User: The target is the DUF1659 domain-containing protein from Weissella muntiaci: MKIKLTQKQFDVIEAAKKTKVQKTLKNGKHEYVDATQLEAQRALAKFYINNRFGSEILLSEVMAVYEGRAVAEIMEEG

The starting antibody Fv, numbered sequentially along each chain, is: VH: QVQLVQSGAEVKKPGASVKVSCKASGYTDTDYDIHWVRQAPGQGLEWIGKIAFGSGKTHFNQKFEDRATLTVDRSTSTVYMELSSLRSEDTAVYYCAKLLENGSDYWGQGTTVTVSS VL: DIQMTQSPSSLSASVGDRVTITCRTSGNVGVFLAWYQQKPGKAPKLLIYNAEDLADAVPSRFSGSGSGTDYTLTISSLQPEDFATYYCQHFHHIPETFGGGTKVEIK

Predicted complex (target, then binder):
């Protein structure tokens, strides 16, 4: 399945894959680690809610590309 | 302030069509969706579909896909929902809404559509 | 289509009680679930989005939890103004279906 995205829309999805979260270790110190799948989904939902994907793209399409179930086809921005 | 104002109540006979308007104000961009949701008397909420204000692209609940039409008039910032081949079970309050904008939602006041013989 | 099963369908509780409402989905909707409050004669109002995030201007006594297929709305100390019907909704994919609702009655 191919989903047509602009470069900006694709970059938002790729940024979500690189999401880091602060985690408190047992020794009380903090580090930034890669997000779990659930934490990354929350980041994508916030990007979607804030119109970072535009109103024409479904959240299910964003998730399909993020999860590798669909291939992004990059389009020129209008 | 963001506001959605809907057209007034409608009384229709079975087999007719109804067209409900939803005028948006207080928005400065065109990159948002308007959702349509209905609620029959004493019942829960039912999602009808949505329209992208900027492009006019639509998505529907398949239950309504053959009878519902969503359109947008960008010059008046108004979205329309038309439902054809009305039946008594289409009696409901119809809402337009902008959902989930930065942790907020905005709803129209609702339009009562009554379908009776 | 995702079926959204809320329980209970109604409940009665006293001011100050902790109230818990559940929503079960027939398929995985991840974190893409919202909770709404609706009072008679009014449009719904968003309470919780992304399963756990509190909507703007919503009191902190409301909280959400869950992911996948099992979700919970909790009111930690019920107030008189919380008399309403509560709906879950997923926004994972089309159609964005609602649960059947839970009516909360005070007393």
């Amino acid at each position: 399945m191919k989903i047509k995205l602009t470069q900006k829309q694709f970059d938002v999805i790729e940024a979500a894959k690189k999401t880091k979260v602060q985690k408190t270790l047992k020794n009380g110190k903090h580090e930034y680690v890669d997000a779990t799948q659930l934490e990354a989904q929350r980041a994508l939902a916030k990007f979607y809610i804030n119109n970072r994907f535009g109103s024409e793209i479904l959240l299910s399409e964003v998730m399909a590309v993020y999860e590798g179930r669909a291939v992004a086809e990059i389009m020129e921005e209008g | 302030q963001v506001q959605l104002v809907q057209s007034g109540a409608e009384v229709k006979k079975p087999g007719a069509s109804v067209k409900v308007s939803c005028k948006a104000s207080g928005y400065t961009d065109t990159d948002y969706d308007i959702h349509w949701v209905r609620q029959a008397p004493g019942q829960g909420l039912e999602w009808i579909g949505k329209i992208a204000f900027g492009s006019g692209k639509t998505h529907f609940n398949q239950k309504f896909e053959d009878r519902a039409t969503l359109t947008v008039d960008r010059s008046t910032s108004t979205v329309y929902m038309e439902l054809s081949s009305l039946r008594s079970e289409d009696t409901a309050v119809y809402y337009c809404a902008k959902l989930l904008e930065n942790g907020s939602d905005y709803w129209g006041q609702g339009t009562t559509v009554t379908v009776s013989s | 289509d995702i079926q959204m099963t809320q329980s209970p369908s109604s409940l009665s509780a006293s001011v100050g009680d902790r109230v818990t409402i559940t929503c079960r989905t027939s398929g995985n909707v991840g974190v893409f679930l919202a909770w709404y409050q609706q009072k008679p004669g009014k449009a719904p109002k968003l309470l919780i989005y992304n399963a756990e995030d509190l909507a703007d201007a919503v009191p902190s006594r409301f909280s959400g939890s869950g992911s996948g297929t099992d979700y919970t709305l909790t009111i930690s100390s019920l107030q008189p103004e919380d008399f309403a019907t509560y709906y879950c909704q997923h926004f994972h994919h089309i159609p964005e279906t609602f649960g059947g609702g839970t009516k909360v009655e005070i007393k």

Reply: All structures and effects on binding here are computed estimates, not measured results.

User: In what direction, if any, would heavy L100H with light Y49F move binding?

Reply: Downward, by prediction. Heavy Leu100 and light Tyr49 both rest against target Ile49, and the variant has no reliable placement on the target. Polar histidine may suit that nonpolar neighbor poorly, but the lost tyrosine hydroxyl could also matter.

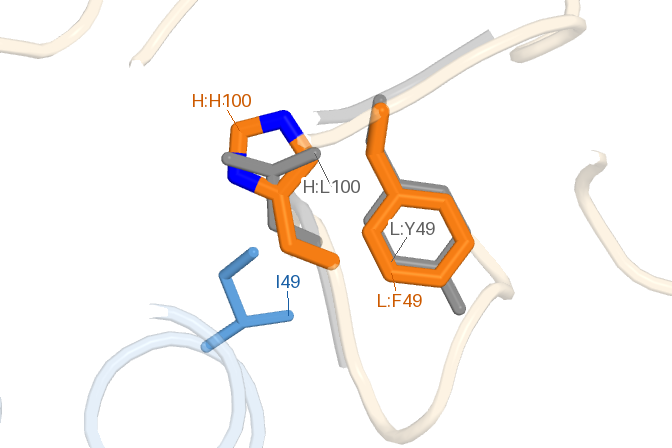
Heavy L100H and light Y49F by target Ile49, with old side chains gray, new ones orange and target residues blue. These views use one predicted model apiece and draw its polar contacts as dashes; some don't hold up in repeat predictions, and the text doesn't count them.

User: After heavy D33E and heavy H59T, how well does the antibody bind?

Reply: Probably less well than the current lead. Heavy Asp33 lies against target Ser55, and heavy His59 against target Leu58. The new complex is too uncertain to read, though the longer glutamate might crowd the target's loop.

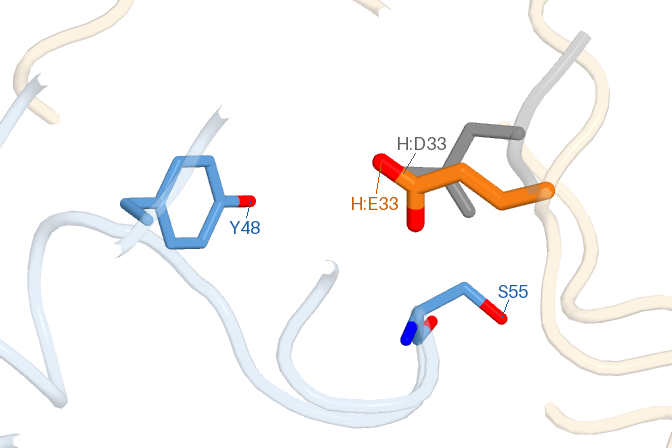
Heavy D33E with target Tyr48 and Ser55.

User: True or false: with heavy D31N and heavy L100I, binding falls below the current lead's.

Reply: False; predicted binding is about the same. Heavy Asn31 hydrogen-bonds to the backbone of target Asn51 but gives up the aspartate's bonds to target Ser55. Heavy Ile100 loses steady contact, while light Phe91 reaches target Ile49, perhaps compensating.

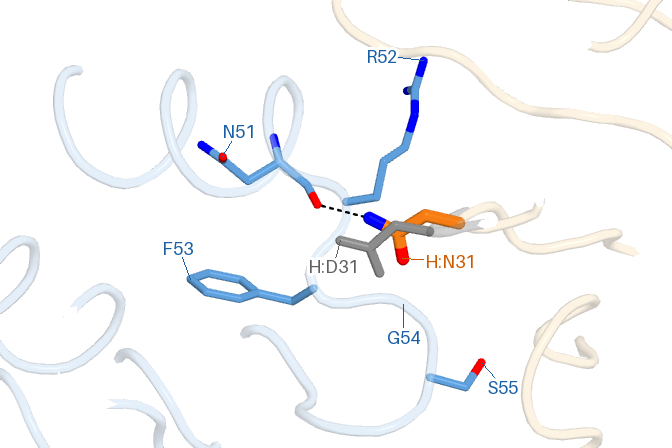
Heavy D31N beside the target loop from Asn51 to Ser55.

User: Is binding gained or reduced with heavy L100P and light D53L?

Reply: Reduced, according to the prediction, which finds no dependable binding position. Leucine cannot keep light Asp53's salt bridge to target Lys46, and proline may bend heavy CDR3 away from target Ile49. Either could be responsible.

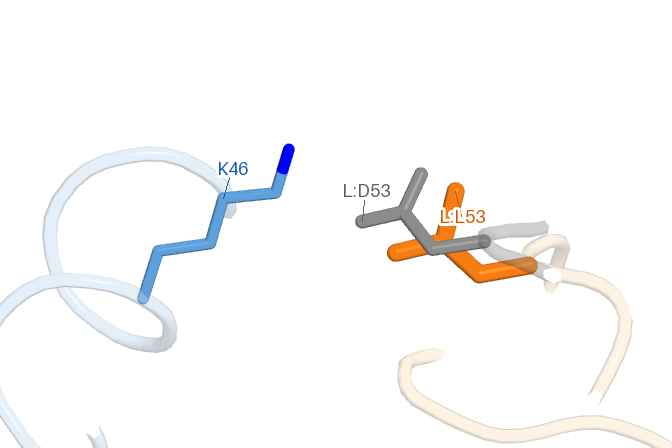
Light D53L with target Lys46.

User: Is the variant with heavy D31K and heavy K50T going to bind worse?

Reply: Yes, it is expected to. Heavy Asp31 hydrogen-bonds to target Asn51 and Ser55, while heavy Lys50 only grazes target Tyr48 and Leu58. The variant's placement is unresolved, so the contacts cannot show which change hurts.

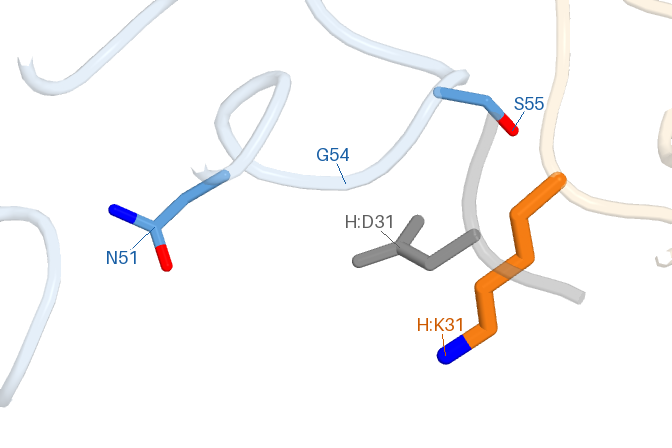
Heavy D31K with target Asn51, Gly54 and Ser55.

User: Which way would heavy D31W with light F32M move binding?

Reply: Downward, in the model, with no trustworthy complex. Light Phe32 sits among target Gln41, Ala45, Leu59 and Met63, a largely nonpolar patch that flexible methionine may fill less well. Bulky tryptophan at heavy 31 could also interfere.

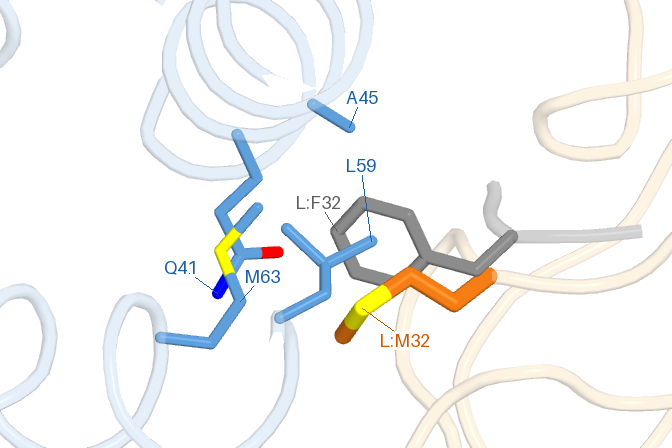
Light F32M with target Gln41, Ala45, Leu59 and Met63.

User: How well does it bind after heavy D31R and heavy S55N?

Reply: Probably about as well as before. Heavy Arg31 only brushes target Ser55, and heavy Asn55 gives up the serine's hydrogen bond to target Glu56. The original side-chain bonds therefore look dispensable in this setting.

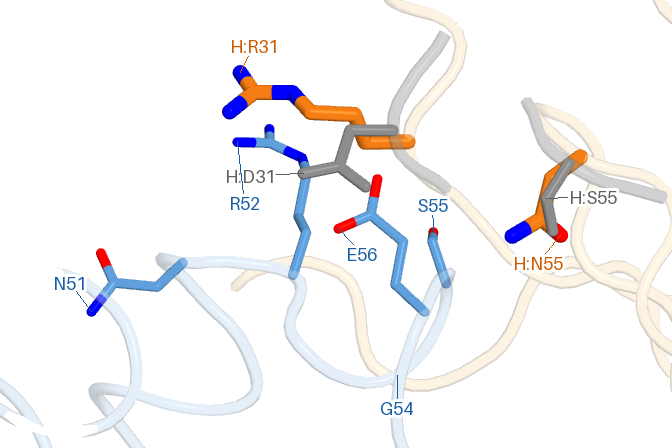
Heavy D31R and S55N with target Asn51, Gly54, Ser55 and Glu56.

User: True or false: heavy D31K with light H93I weakens binding.

Reply: False; it is predicted to bind about as well. Heavy Lys31 makes no lasting contact, while light Ile93 settles against target Ser60, which the histidine only skimmed. Since D31K is tolerated here, heavy K50T becomes the likelier cause of the earlier drop.

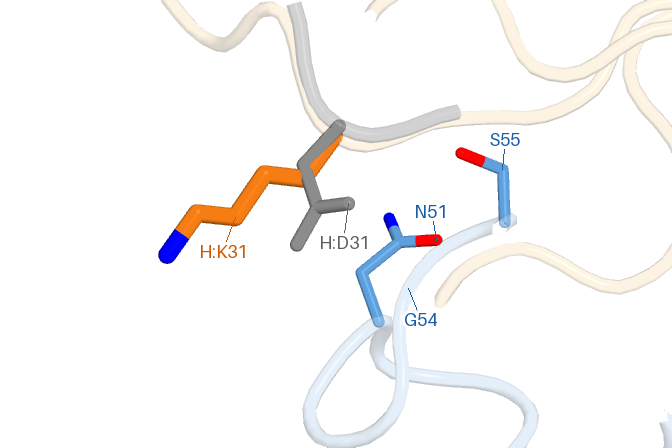
Heavy D31K beside target Asn51, Gly54 and Ser55.

User: Do heavy E101D and light N50R gain or reduce binding?

Reply: They reduce predicted binding and leave the complex poorly defined. Heavy Glu101 hardly meets target Ile49, and light Asn50 lies at the edge of target Arg42, Ala45, Lys46 and Ile49. Arginine would bring bulk and positive charge beside two positive residues, a plausible penalty.

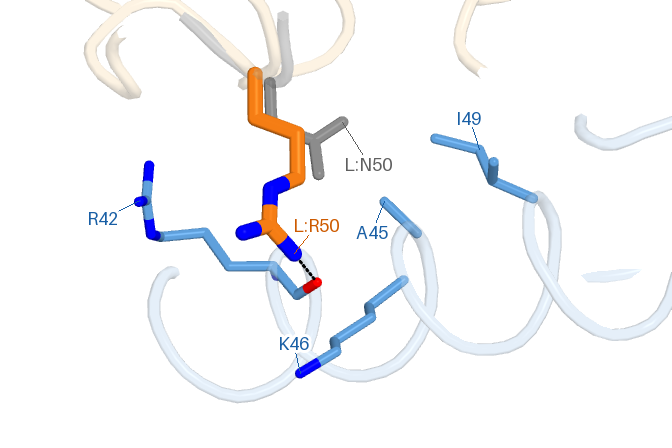
Light N50R with target Arg42, Ala45, Lys46 and Ile49.

User: Will the variant with heavy G103D and light E52A bind worse?

Reply: No, about equally, by prediction. Light Ala52 loses the glutamate's salt bridge to target Arg42, and light Asp53's bridge to target Lys46 also goes. Heavy Asp103 only skirts target Lys46 and Asn50, while light Phe91 gains contact with target Ile49. These bridges may contribute little, as is common near water.

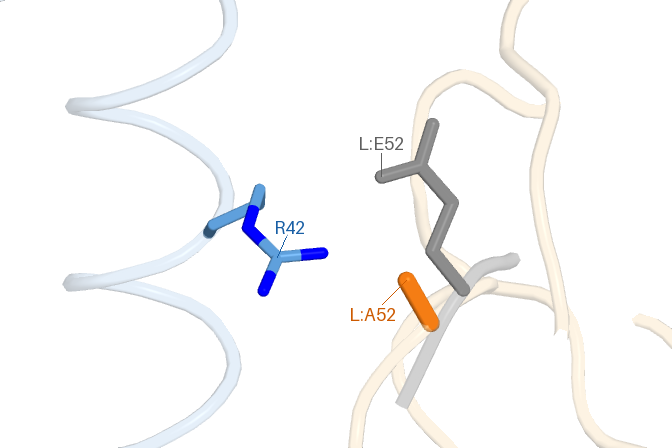
Light E52A with target Arg42.

User: In what direction would heavy N102Y with light F32Q move binding?

Reply: Downward is the prediction, and the variant finds no convincing position. Polar glutamine replaces the ring that covers target Ala45, Leu59 and Met63, probably a poor exchange. Tyrosine also adds bulk where heavy Asn102 just reaches target Ile49 and Asn50.

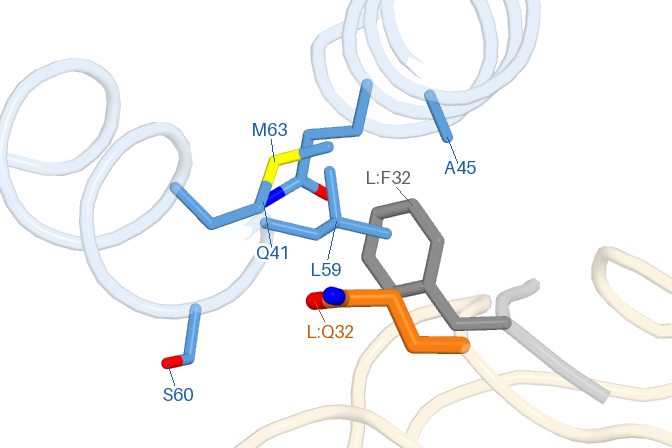
Light F32Q with target Gln41, Ala45, Leu59, Ser60 and Met63.

User: After heavy D33S and light E96W, how well does it bind?

Reply: Probably far better, and this variant becomes the current lead. Heavy Ser33 hydrogen-bonds to the backbone of target Ser55, where aspartate merely made contact. Light Trp96 lightly touches target Tyr48, whereas glutamate had no steady partner.

Heavy Asp31 adds a hydrogen bond to target Asn51, heavy Lys57 meets target Glu56, and heavy Asn102 bonds backbone to backbone with target Ile49. Removing two negative charges may let the antibody sit closer, though neither mutation can be credited alone.

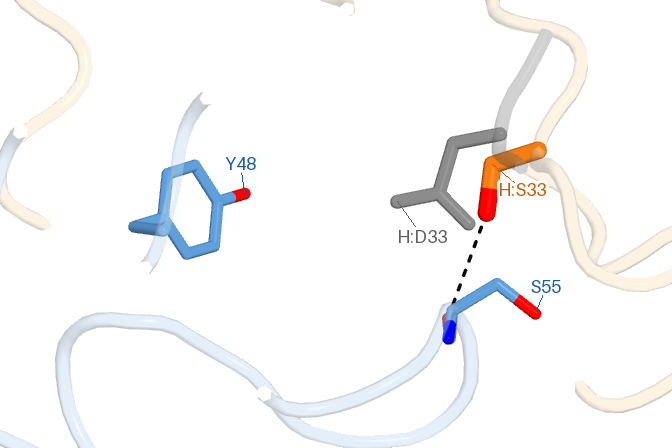
Heavy D33S with target Tyr48 and Ser55.

User: True or false: with light L33V and light H93D, it binds less well than the current lead.

Reply: False; computed binding hardly changes. Light 33 has no steady target contact as leucine or valine, and light Asp93 grazes target Ser60 just as histidine does. Both positions seem peripheral.

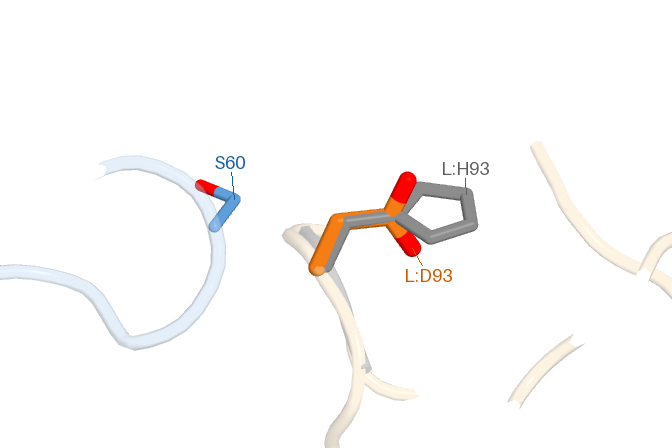
Light H93D with target Ser60.

User: Is binding gained or reduced with light G30Y and light H92Y?

Reply: Gained, in the prediction, so both join the current lead. Light Gly30 scarcely reaches target Gln41, but Tyr30 covers target Gln41, Met63 and Glu67 and hydrogen-bonds to Glu67. Light His92 only brushes target Leu59 and Ser60 in the previous lead. Tyr92 presses against both and target Met63, bonds backbone to backbone with Ser60, and hydrogen-bonds to target Arg69.

Tyrosine plausibly suits a nonpolar patch with a charged rim, offering a ring for one and a hydroxyl for the other. The gain comes despite light Val31 losing a backbone hydrogen bond to target Gln41, and light Phe32 losing contact with that residue.

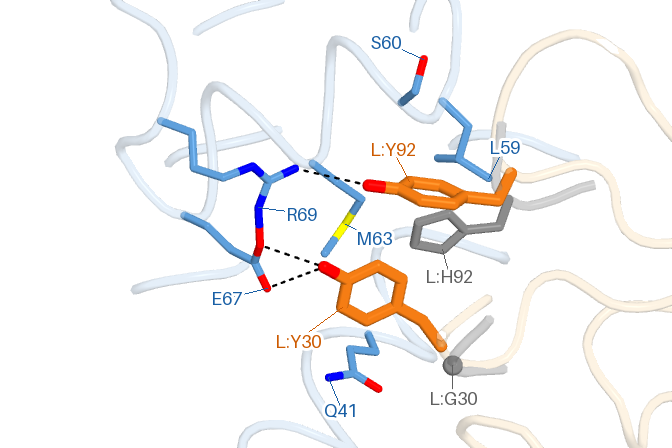
Light H92Y and G30Y with target Gln41, Leu59, Ser60, Met63, Glu67 and Arg69.

User: Is the variant with heavy D31G and light N50Q going to bind worse?

Reply: Yes, far worse, by prediction. Heavy Gly31 keeps only the backbone hydrogen bond to target Asn51. Light Gln50 meets target Ala45 as asparagine does, but heavy Leu100 leaves target Ile49, while heavy Lys50 and light Trp96 engage target Tyr48. Since heavy 31 tolerates several replacements, the longer glutamine may be shifting the interface, although glycine could also loosen its own loop.

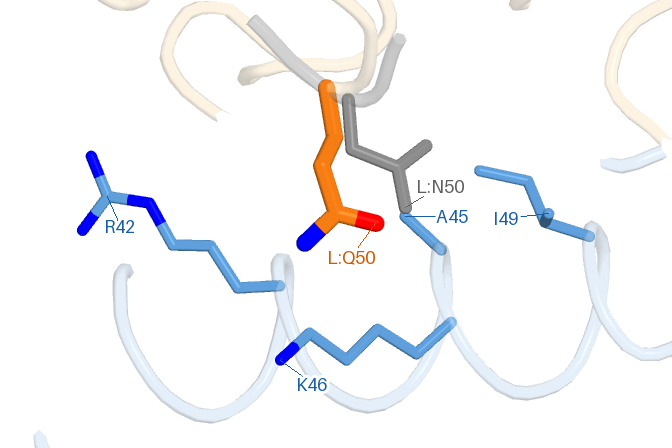
Light N50Q with target Arg42, Ala45, Lys46 and Ile49.

User: Which way, if any, would heavy H59T with heavy E101D move binding?

Reply: Neither way; predicted binding stays put. Heavy Thr59 loses the histidine's contact with target Leu58, and heavy Asp101 remains marginal at target Ile49. New hydrogen bonds, from heavy Lys50 to target Ser55's backbone and light Asn50 to target Ala45's, may compensate. This casts more suspicion on these mutations' earlier partners, heavy D33E and light N50R, although the lead has since changed.

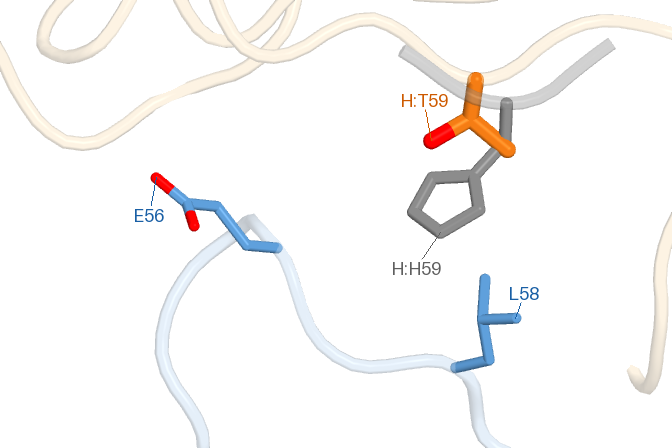
Heavy H59T with target Glu56 and Leu58.

User: How well does it bind after light F32M and light E52Q?

Reply: Probably less well. Light Met32 keeps the ring's contacts with target Ala45, Leu59 and Met63, but light Tyr92 loses Leu59. Light Gln52 trades the salt bridge with target Arg42 for a hydrogen bond, and light Asp53 regains its bridge to target Lys46. With alanine tolerated earlier at light 52, losing the ring is the likelier problem.

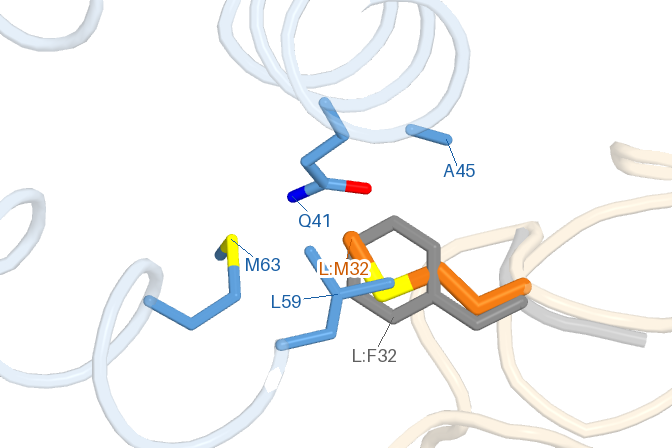
Light F32M among target Gln41, Ala45, Leu59 and Met63.

User: True or false: heavy S33N with heavy L100V binds less well than the current lead.

Reply: False; it is expected to bind about as well, and the lead stays. Heavy Asn33 preserves the hydrogen bond to target Ser55's backbone, heavy Val100 still touches target Ile49, and light Asp53 pairs with target Lys46. Both replacements appear to fill the same roles.

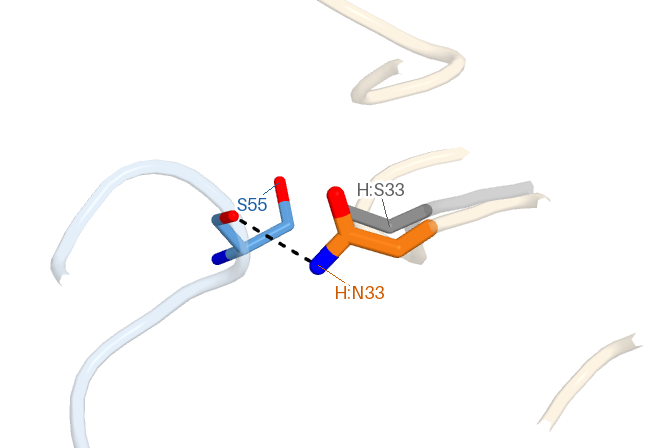
Heavy S33N with target Ser55.

User: Which design is best overall, and what does this target want?

Reply: The best carries heavy D33S and light G30Y, H92Y and E96W. It is predicted to bind far better than the start, with moderate confidence in its interface: VH: QVQLVQSGAEVKKPGASVKVSCKASGYTDTDYSIHWVRQAPGQGLEWIGKIAFGSGKTHFNQKFEDRATLTVDRSTSTVYMELSSLRSEDTAVYYCAKLLENGSDYWGQGTTVTVSS VL: DIQMTQSPSSLSASVGDRVTITCRTSGNVYVFLAWYQQKPGKAPKLLIYNAEDLADAVPSRFSGSGSGTDYTLTISSLQPEDFATYYCQHFYHIPWTFGGGTKVEIK

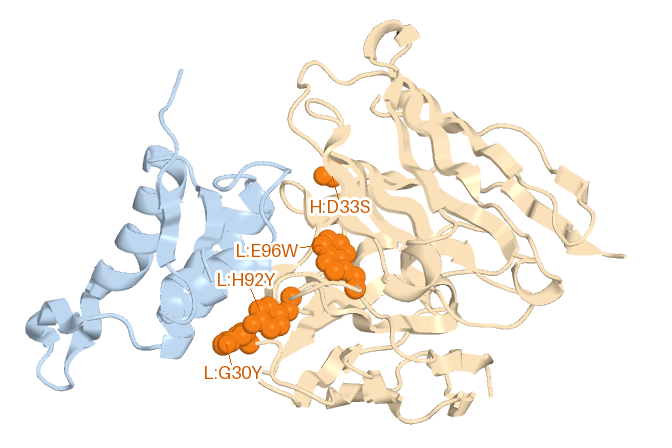
The whole final complex, with the target pale blue, the antibody pale orange and the changed side chains as orange spheres.

The predictions favor aromatic coverage of target Ala45, Leu59 and Met63: phenylalanine at light 32, flanked by tyrosines at light 30 and 92 that reach target Glu67 and Arg69. They also favor a small, neutral hydrogen-bonding residue at heavy 33 for target Ser55, together with tryptophan at light 96 near target Tyr48. Around target Ile49, they support leucine, isoleucine or valine at heavy 100, with light Tyr49 and Phe91 retained.

The outer salt bridges, light 93 and, within limits, heavy 31 look more forgiving. Because the mutations come in pairs, the warnings are inferences: avoid replacing light Phe32, lengthening light Asn50, shortening heavy Lys50, or placing glutamate at heavy 33 or histidine or proline at heavy 100.